The starting design is a 77-residue helical minibinder that lays its first and third helices against a helical face of its target, an ArsR family transcriptional regulator, while its loops reach the neighboring strands. All structures and binding effects described here are predicted by computation, and none is measured in a laboratory.

Target sequence: MKIRITKRRKSADIEGLMAAWEKKYGSQVSLHQKLLISKCTSPELMTDYVLWNSLSQGAEFQDIIVVKDPDIFEVLTPKRMEILEHLMGNEPASIRSLAGAIHRNYKNTYDDLTALARYGLIDIVPRGRSSRPSAAASKIEITFDP

Starting binder sequence: NKTVFEWAKEQLEELKKEVKDDPESEEVRDIIEEALEFLNDPDFSEDDKEAFQKLLSLLAAAMFLLERVKEEEKKNQ

Predicted starting complex, target first:
């Protein structure tokens, strides 16, 4: 049995990569010239060049996490899947706001979010004195190989 | 929406069509085949950072070596 969780890299993370490459190399053209002069001897420069080109053409950068721990099924409860589905369609400002929206108490909502976050299904981002939950996974695949 | 892996596979297939079956292009052909072996391995994953970096490095190497072979062919015409 294989469990695969697909996470899509956020646009802000991709924008941060492109800004860092612009600072480091100036432009894709400058990096191309640097690779020609160096005779393609730096794996870092080569990786950056290809990744920058692909992302500039709109390619999606995805993380696929293989979960081998069967205890993940203890996390994938119906109530927790309702929370994940709510987060895929809504952007609550805080865990307390989410708890209110789904008519559940704060402690149980916090515990469910913490369990989901352990496997990367959601992100919890601090915002001052509160924390903002958001969906991180776009797909969960369970396959059974004979 | 095309992933980085799908984009890289398309670039490799285009390079494979473009590269000549001559002795001067042997190194480029070998690099393309090594990169395609990574892409077609059923255990390959984007989350394997080392394998992902190697795939992108092989793609870059193939691109730049083919560019060099073509420039040398122009000089010899």
């Amino acid at each position: 049995m294989k469990i695969r969780i697909t996470k899509r890299r956020k646009s802000a993370d991709i924008e941060g990569l492109m800004a860092a490459w612009e600072k480091k190399y100036g432009s894709q053209v400058s990096l191309h010239q640097k690779l020609l002069i160096s005779k393609c001897t730096s794996p870092e420069l080569m990786t950056d060049y290809v990744l920058w080109n692909s992302l500039s053409q709109g390619a999606e950068f995805q993380d696929i996490i293989v979960v081998k721990d069967p205890d993940i099924f203890e996390v994938l409860t119906p109530k927790r899947m309702e929370i994940l589905e709510h987060l895929m369609g809504n952007e609550p400002a805080s865990i307390r706001s989410l708890a209110g929206a789904i008519h559940r108490n704060y402690k149980n909502t916090y515990d469910d979010l913490t369990a989901l976050a352990r496997y990367g299904l959601i992100d919890i981002v601090p915002r001052g004195r509160s924390s903002r939950p958001s969906a991180a996974a776009s797909k969960i695949e369970i396959t059974f190989d004979p | 929406n095309k992933t980085v892996f799908e984009w890289a596979k398309e670039q490799l297939e285009e390079l494979k069509k473009e590269v000549k079956d001559d002795p001067e292009s042997e190194e480029v052909r070998d690099i393309i085949e090594e990169a395609l072996e990574f892409l077609n391995d059923p255990d390959f994953s984007e989350d394997d950072k080392e394998a992902f970096q190697k795939l992108l490095s092989l793609l870059a190497a193939a691109m730049f070596l083919l560019e060099r072979v073509k420039e040398e062919e122009k000089k010899n015409q």

Binder K2 and V4 form backbone hydrogen bonds with target E60. In the first helix, V4 and W7 cover a target patch around S54. The third helix runs across target V50, T47 and M46 toward L35 and L36, and binder D47 rests on target I64. Each variant is compared with the baseline, the best design so far, which is initially this one.

What does T3S do to a binder loop residue that rests against target Q62?

Prediction: A large loss. Serine still touches Q62, so the contacts do not explain the result. Threonine's branched side chain may help hold the backbone in shape beside target E60.

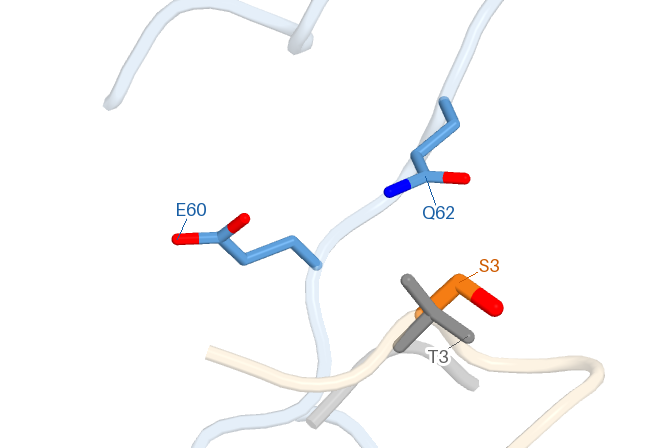
T3S is shown with target E60 and Q62, with the old side chain gray, the new one orange and target residues blue. The close-ups each come from a single predicted structure, whose polar contacts are dashed; a bond that most other predictions lack is treated as absent in the text.

Does D43E matter, in a binder loop where aspartate has no lasting contact with the target?

Prediction: Essentially no change. Glutamate keeps the charge and likewise finds no steady partner, and D43 stays in the baseline.

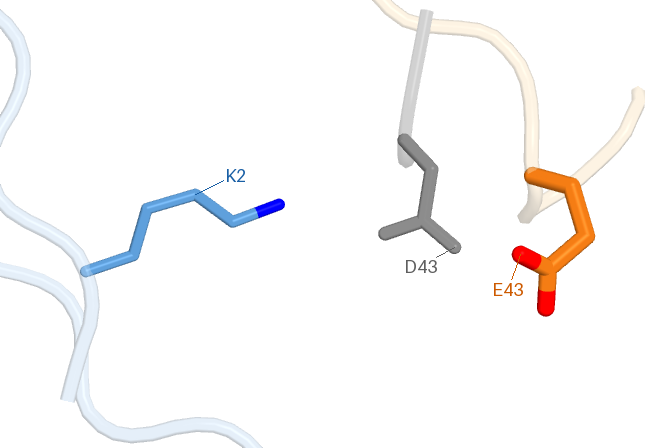
D43E is shown with target K2.

How does A60I fare, enlarging a third-helix alanine that sits against target M46?

Prediction: The loss is large, and the binder can no longer be placed reliably on the target. The helices probably approach too closely here to admit a branched side chain.

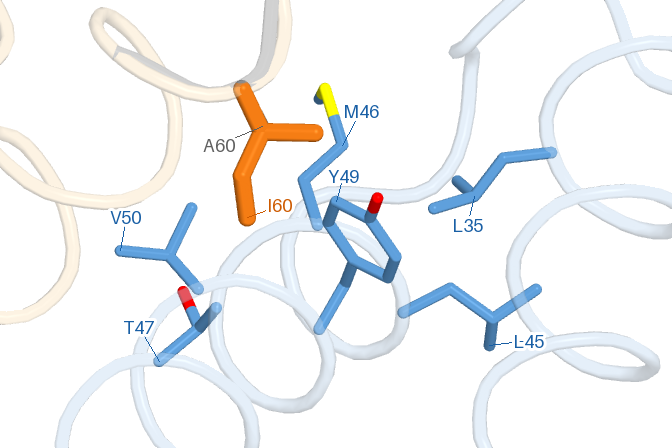
A60I is overlaid on the baseline pose with target L35, L45, M46, T47, Y49 and V50.

One turn back along that helix, binder L56 touches target V50 and L51. What follows from L56Y?

Prediction: A large loss, with no dependable binding arrangement. Tyrosine's long ring and polar hydroxyl may be a poor match for a nonpolar patch that accommodates leucine.

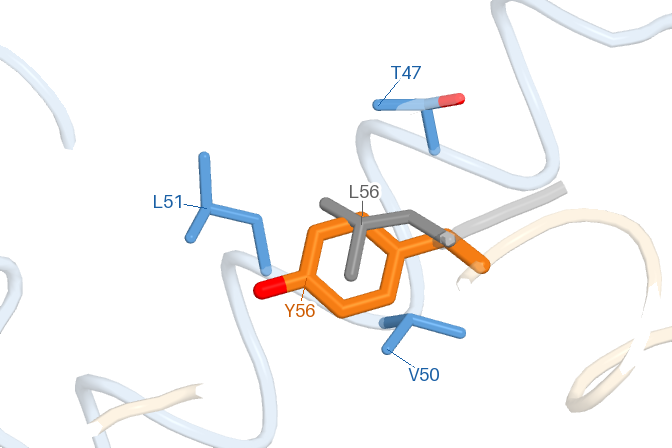
L56Y appears with target T47, V50 and L51.

Binder F52, also in the third helix, only grazes target F61. What is the effect of F52S?

Prediction: A loss. Serine has no persistent target contact. The ring may contribute through its light touch on F61 or by supporting the binder's own fold.

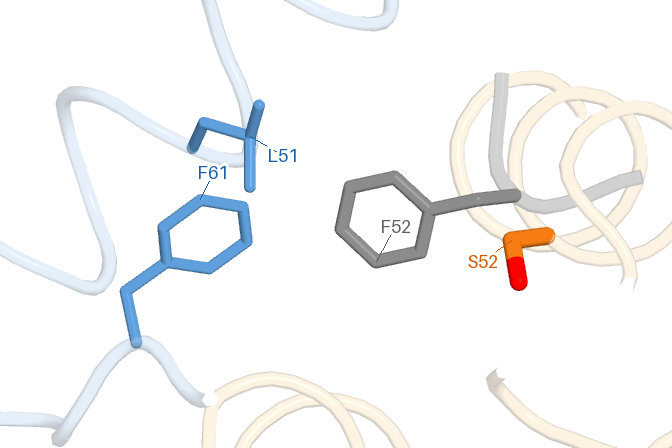
F52S appears with target L51 and F61.

What about M63I, where the binder's methionine brushes target Y49?

Prediction: About level with the baseline, which keeps M63. Isoleucine gives up the marginal contact, suggesting that it contributes little.

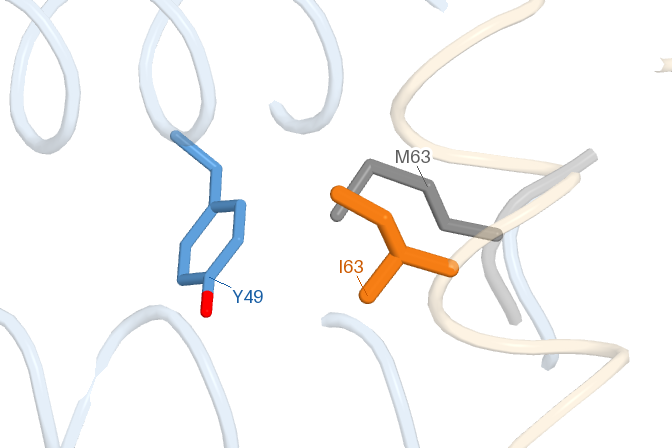
M63I is drawn with target Y49.

Binder F64 lies against target H32, L35, L36 and Y49. How does F64L change things?

Prediction: A gain, and F64L enters the baseline. Leucine keeps contact with L35 and L36. Elsewhere, binder R68 gains a hydrogen bond to the backbone of target L35, while binder L56 loses touch with target L51. A smaller nonpolar side chain plausibly lets this end of the helix settle more comfortably, even though it touches less of the target itself.

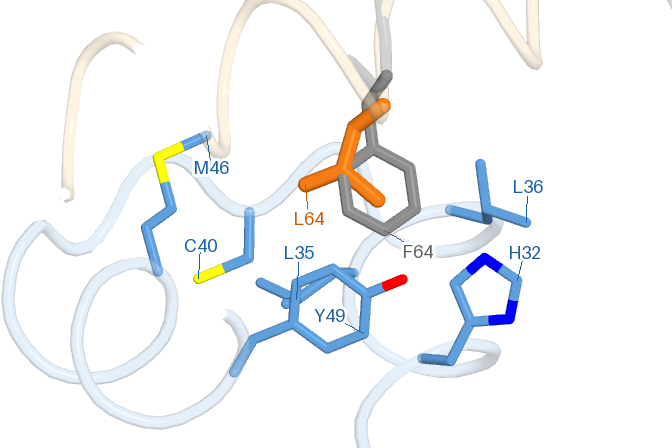
F64L is drawn with target H32, L35, L36, C40, M46 and Y49.

In this baseline, binder N1 hydrogen-bonds to target E60, binder L59 touches target V50, and binder R68 meets target K39 as well as the L35 backbone. What happens with N1F/L59F/R68F?

Prediction: A large loss leaves the binder's placement uncertain. Phenylalanine cannot make either side-chain hydrogen bond, and the rings may crowd the interface, but no single replacement can be blamed.

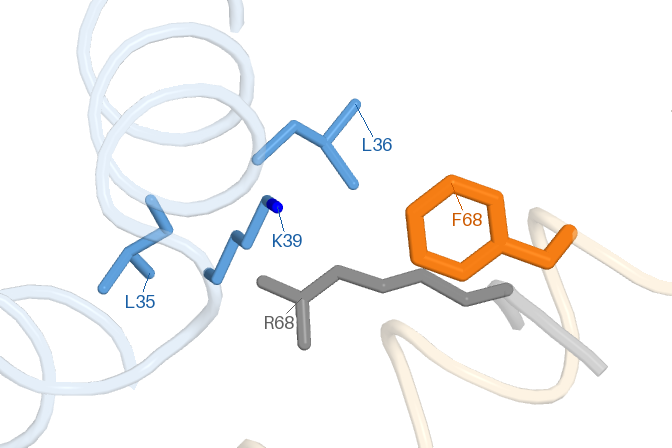
R68F is shown with target L35, L36 and K39.

Binder V4 nestles among target L51, S54 and F61 while its backbone bonds to E60. What comes of V4N?

Prediction: The variant suffers a large loss and has no well-defined position on the target. Asparagine is not much larger than valine, so the likely problem is burying a polar amide against leucine and phenylalanine.

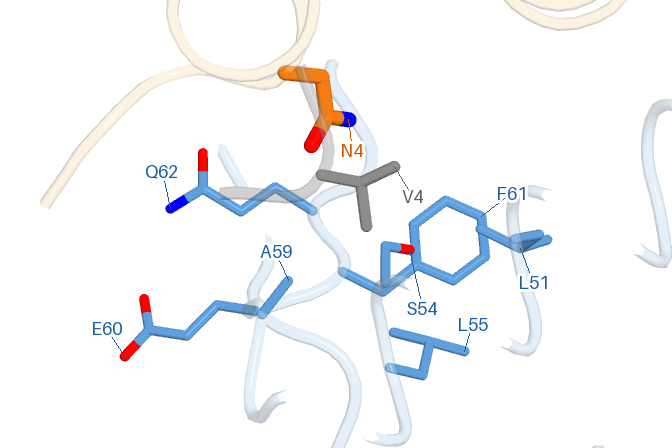
V4N is overlaid on the baseline pose with target L51, S54, L55, A59, E60, F61 and Q62.

Binder E46 rests on target I64, binder F52 skims target F61, and binder S57 lightly meets target P43, M46 and T47. How does E46K/F52M/S57G compare?

Prediction: It comes out as a loss. Neither K46 nor M52 holds a target contact, G57 only grazes target M46, and binder L56 loses a contact with target T47. Glycine may also loosen the helix. The result is consistent with F52S, although these replacements cannot be judged separately.

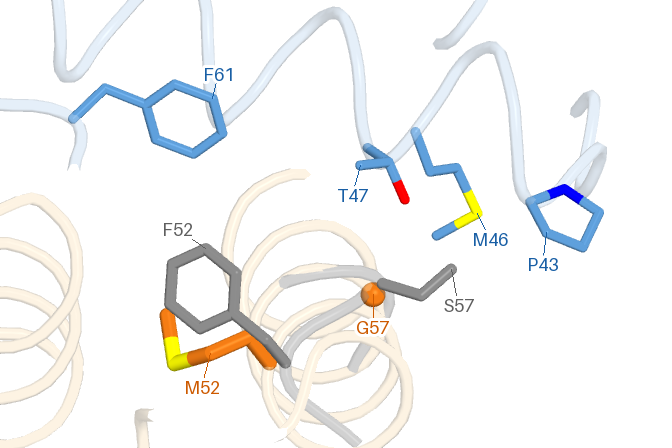
S57G and F52M appear with target P43, M46, T47 and F61.

Binder D47 forms a salt bridge with target R4 and lies on target I64 and V66, whereas binder I32 and E73 have no regular target partners. What does I32V/D47E/E73R bring?

Prediction: A gain, so all three replacements join the baseline. E47 keeps the aspartate's contacts and adds a salt bridge to target K2. Binder S57 gains a hydrogen bond to target T47, and binder E67 now touches target H32. V32 and R73 remain off the interface. Glutamate's longer reach toward the two positive side chains is an appealing explanation, but D47E is not tested alone.

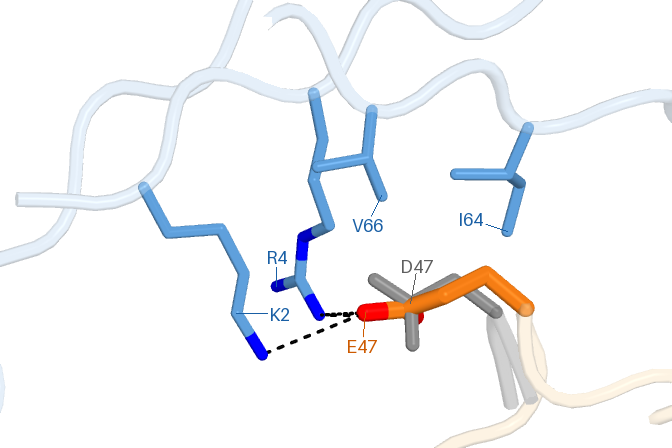
D47E appears with target K2, R4, I64 and V66.

Binder Q53 leans on target T47 from the third helix. Does Q53R make a difference?

Prediction: No appreciable change, and Q53 stays. Arginine also leans on T47, although the hydrogen bond from binder S57 to that residue disappears. Either long side chain seems able to supply the contact.

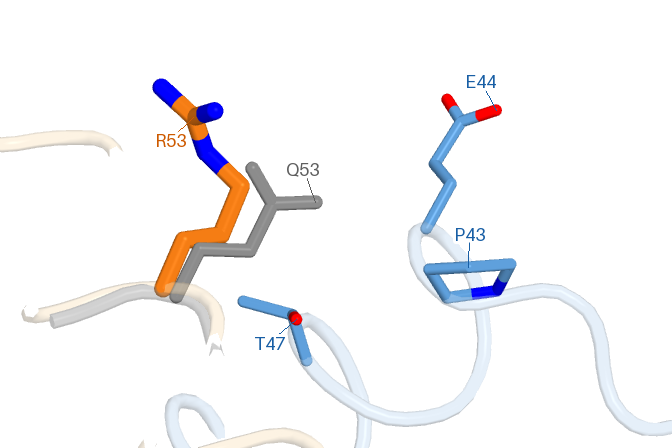
Q53R is drawn with target P43, E44 and T47.

Binder W7 covers target V50, N53, S54 and Q57 and hydrogen-bonds to Q57. Nearby, binder V4 sits on target L51, S54 and F61, and binder Q53 on target T47. Where does V4P/W7F/Q53I lead?

Prediction: To a large loss, without a trustworthy model of the complex. Proline has no backbone NH to offer target E60, phenylalanine lacks tryptophan's hydrogen-bond donor, and isoleucine adds branching near the helix backbone. Any of these could contribute.

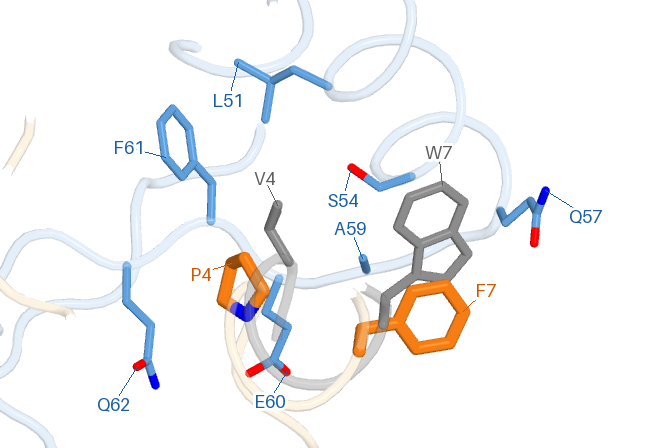
W7F and V4P are overlaid on the baseline pose with target L51, S54, Q57, A59, E60, F61 and Q62.

At the binder's tip, N1 touches and hydrogen-bonds to target E60. What is the result of N1S?

Prediction: Much the same as the baseline, which retains N1. Serine makes both kinds of contact, so a smaller polar residue appears sufficient.

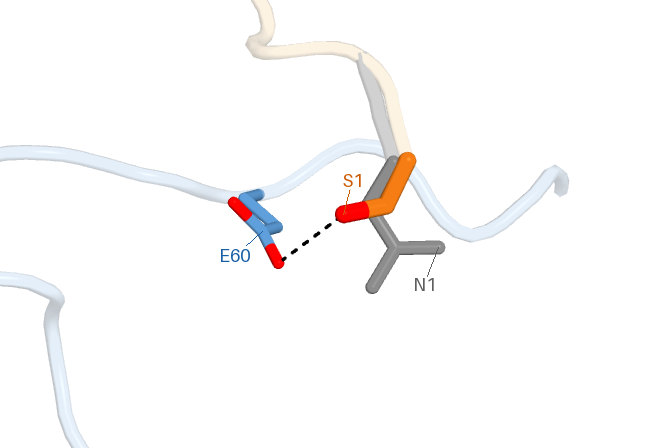
N1S is shown with target E60.

Binder K2 pairs its backbone with target E60. Binder E47 bridges target K2 and R4 over I64 and V66, and binder E67 hydrogen-bonds to target H32 and touches L36. How does K2E/E47L/E67D perform?

Prediction: There is a large loss, and no clear binding mode emerges. Leucine cannot form the salt bridges, a glutamate at binder position 2 may repel target E60, and aspartate shortens the reach of position 67. This variant alone cannot distinguish those effects.

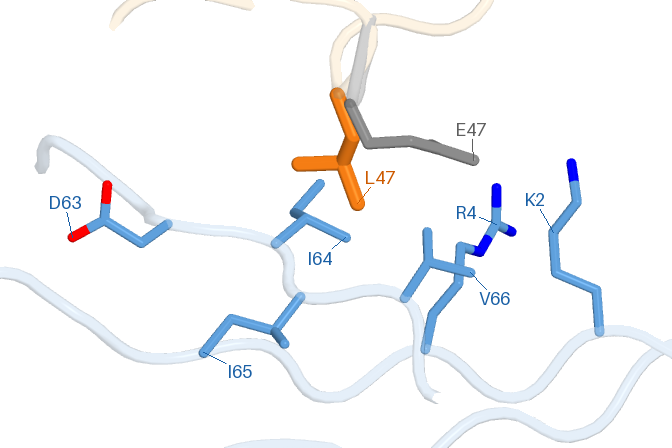
E47L is overlaid on the baseline pose with target K2, R4, D63, I64, I65 and V66.

What if N1R puts a positive charge where the binder's asparagine hydrogen-bonds to target E60?

Prediction: Little changes, and the replacement is not kept. Arginine still touches E60 but hydrogen-bonds to the backbone of target G58 instead. The chain end is probably flexible enough to trade one partner for another.

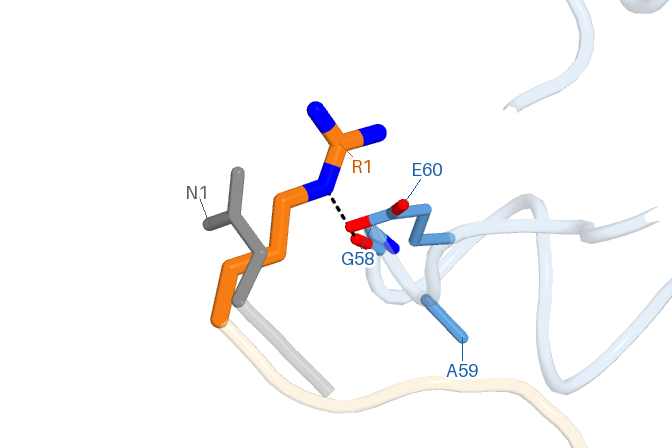
N1R is shown with target G58, A59 and E60.

What does V4P do on its own, replacing the valine that contacts target L51, S54 and F61 and pairs with the E60 backbone?

Prediction: A large loss, with the binder's position unresolved. Proline is nonpolar, but its ring removes the backbone NH and constrains the chain, which likely disrupts the pairing with E60. This replacement could by itself account for the V4P/W7F/Q53I result, leaving the effects of W7F and Q53I unknown.

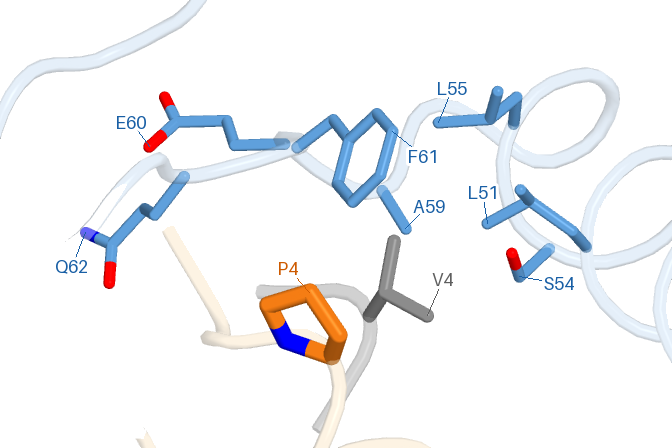
V4P is overlaid on the baseline pose with target L51, S54, L55, A59, E60, F61 and Q62.

How does K2L/E47A/E67R fare, given that binder K2 pairs with target E60, binder E47 bridges target K2 and R4, and binder E67 meets target H32 and L36?

Prediction: The loss is large, and no convincing placement remains. Alanine removes the charge and most of the side chain at position 47, while arginine reverses the charge at 67. Losing the E47 salt bridges is a plausible cause shared with K2E/E47L/E67D, though both variants also alter binder positions 2 and 67.

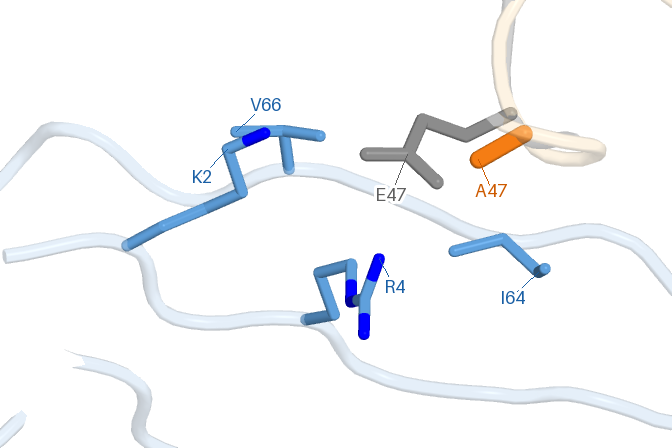
E47A is overlaid on the baseline pose with target K2, R4, I64 and V66.

Taken alone, what does E67D do to the binder glutamate that hydrogen-bonds to target H32 and rests on H32 and L36?

Prediction: Effectively no change, so E67 remains. Aspartate keeps the hydrogen bond while losing the packing, which therefore seems dispensable. The predicted loss for K2E/E47L/E67D more likely stems from K2E, E47L or both.

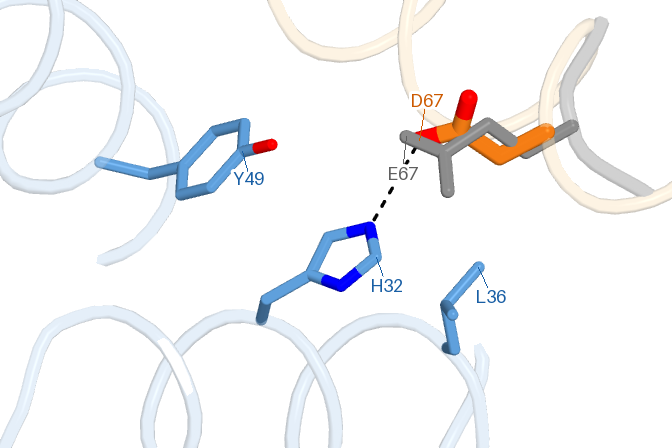
E67D is drawn with target H32, L36 and Y49.

The best design overall carries I32V/D47E/F64L/E73R. It represents a predicted gain over the start and has a confidently modelled interface.

Final binder sequence: NKTVFEWAKEQLEELKKEVKDDPESEEVRDIVEEALEFLNDPDFSEEDKEAFQKLLSLLAAAMLLLERVKEERKKNQ

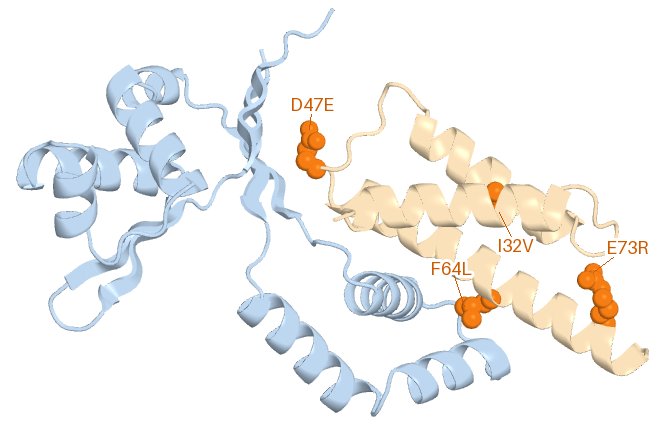
The whole final complex is shown with the target pale blue, the binder pale orange and the side chains that differ from the start as orange spheres.

Against this target, the predictions favor a binder whose first residues pair backbone to backbone with target E60, with threonine at position 3 and a compact nonpolar side chain, valine, at position 4 against target L51 and F61. Binder W7 covers the adjoining target helix, though its contribution is never isolated. Along the third helix, they favor nonpolar residues of fitting size: leucine at 56 on target V50, small alanine at 60 against target M46, and leucine over phenylalanine at 64 beside target L35 and L36. Binder F52 is worth keeping despite its slight contact.

Around that core, the favored design offers glutamate at 47 to target K2 and R4, an acidic residue at 67 to target H32, and arginine at 68 to the backbone of target L35, although the evidence for 47 and 68 comes from contacts and combined replacements. Binder positions 1, 43, 53 and 63 tolerate the single replacements tried, without predicted benefit. The predictions argue against serine at 3 or 52, asparagine or proline at 4, added bulk at 56 or 60, and combinations that strip the negative charge from 47.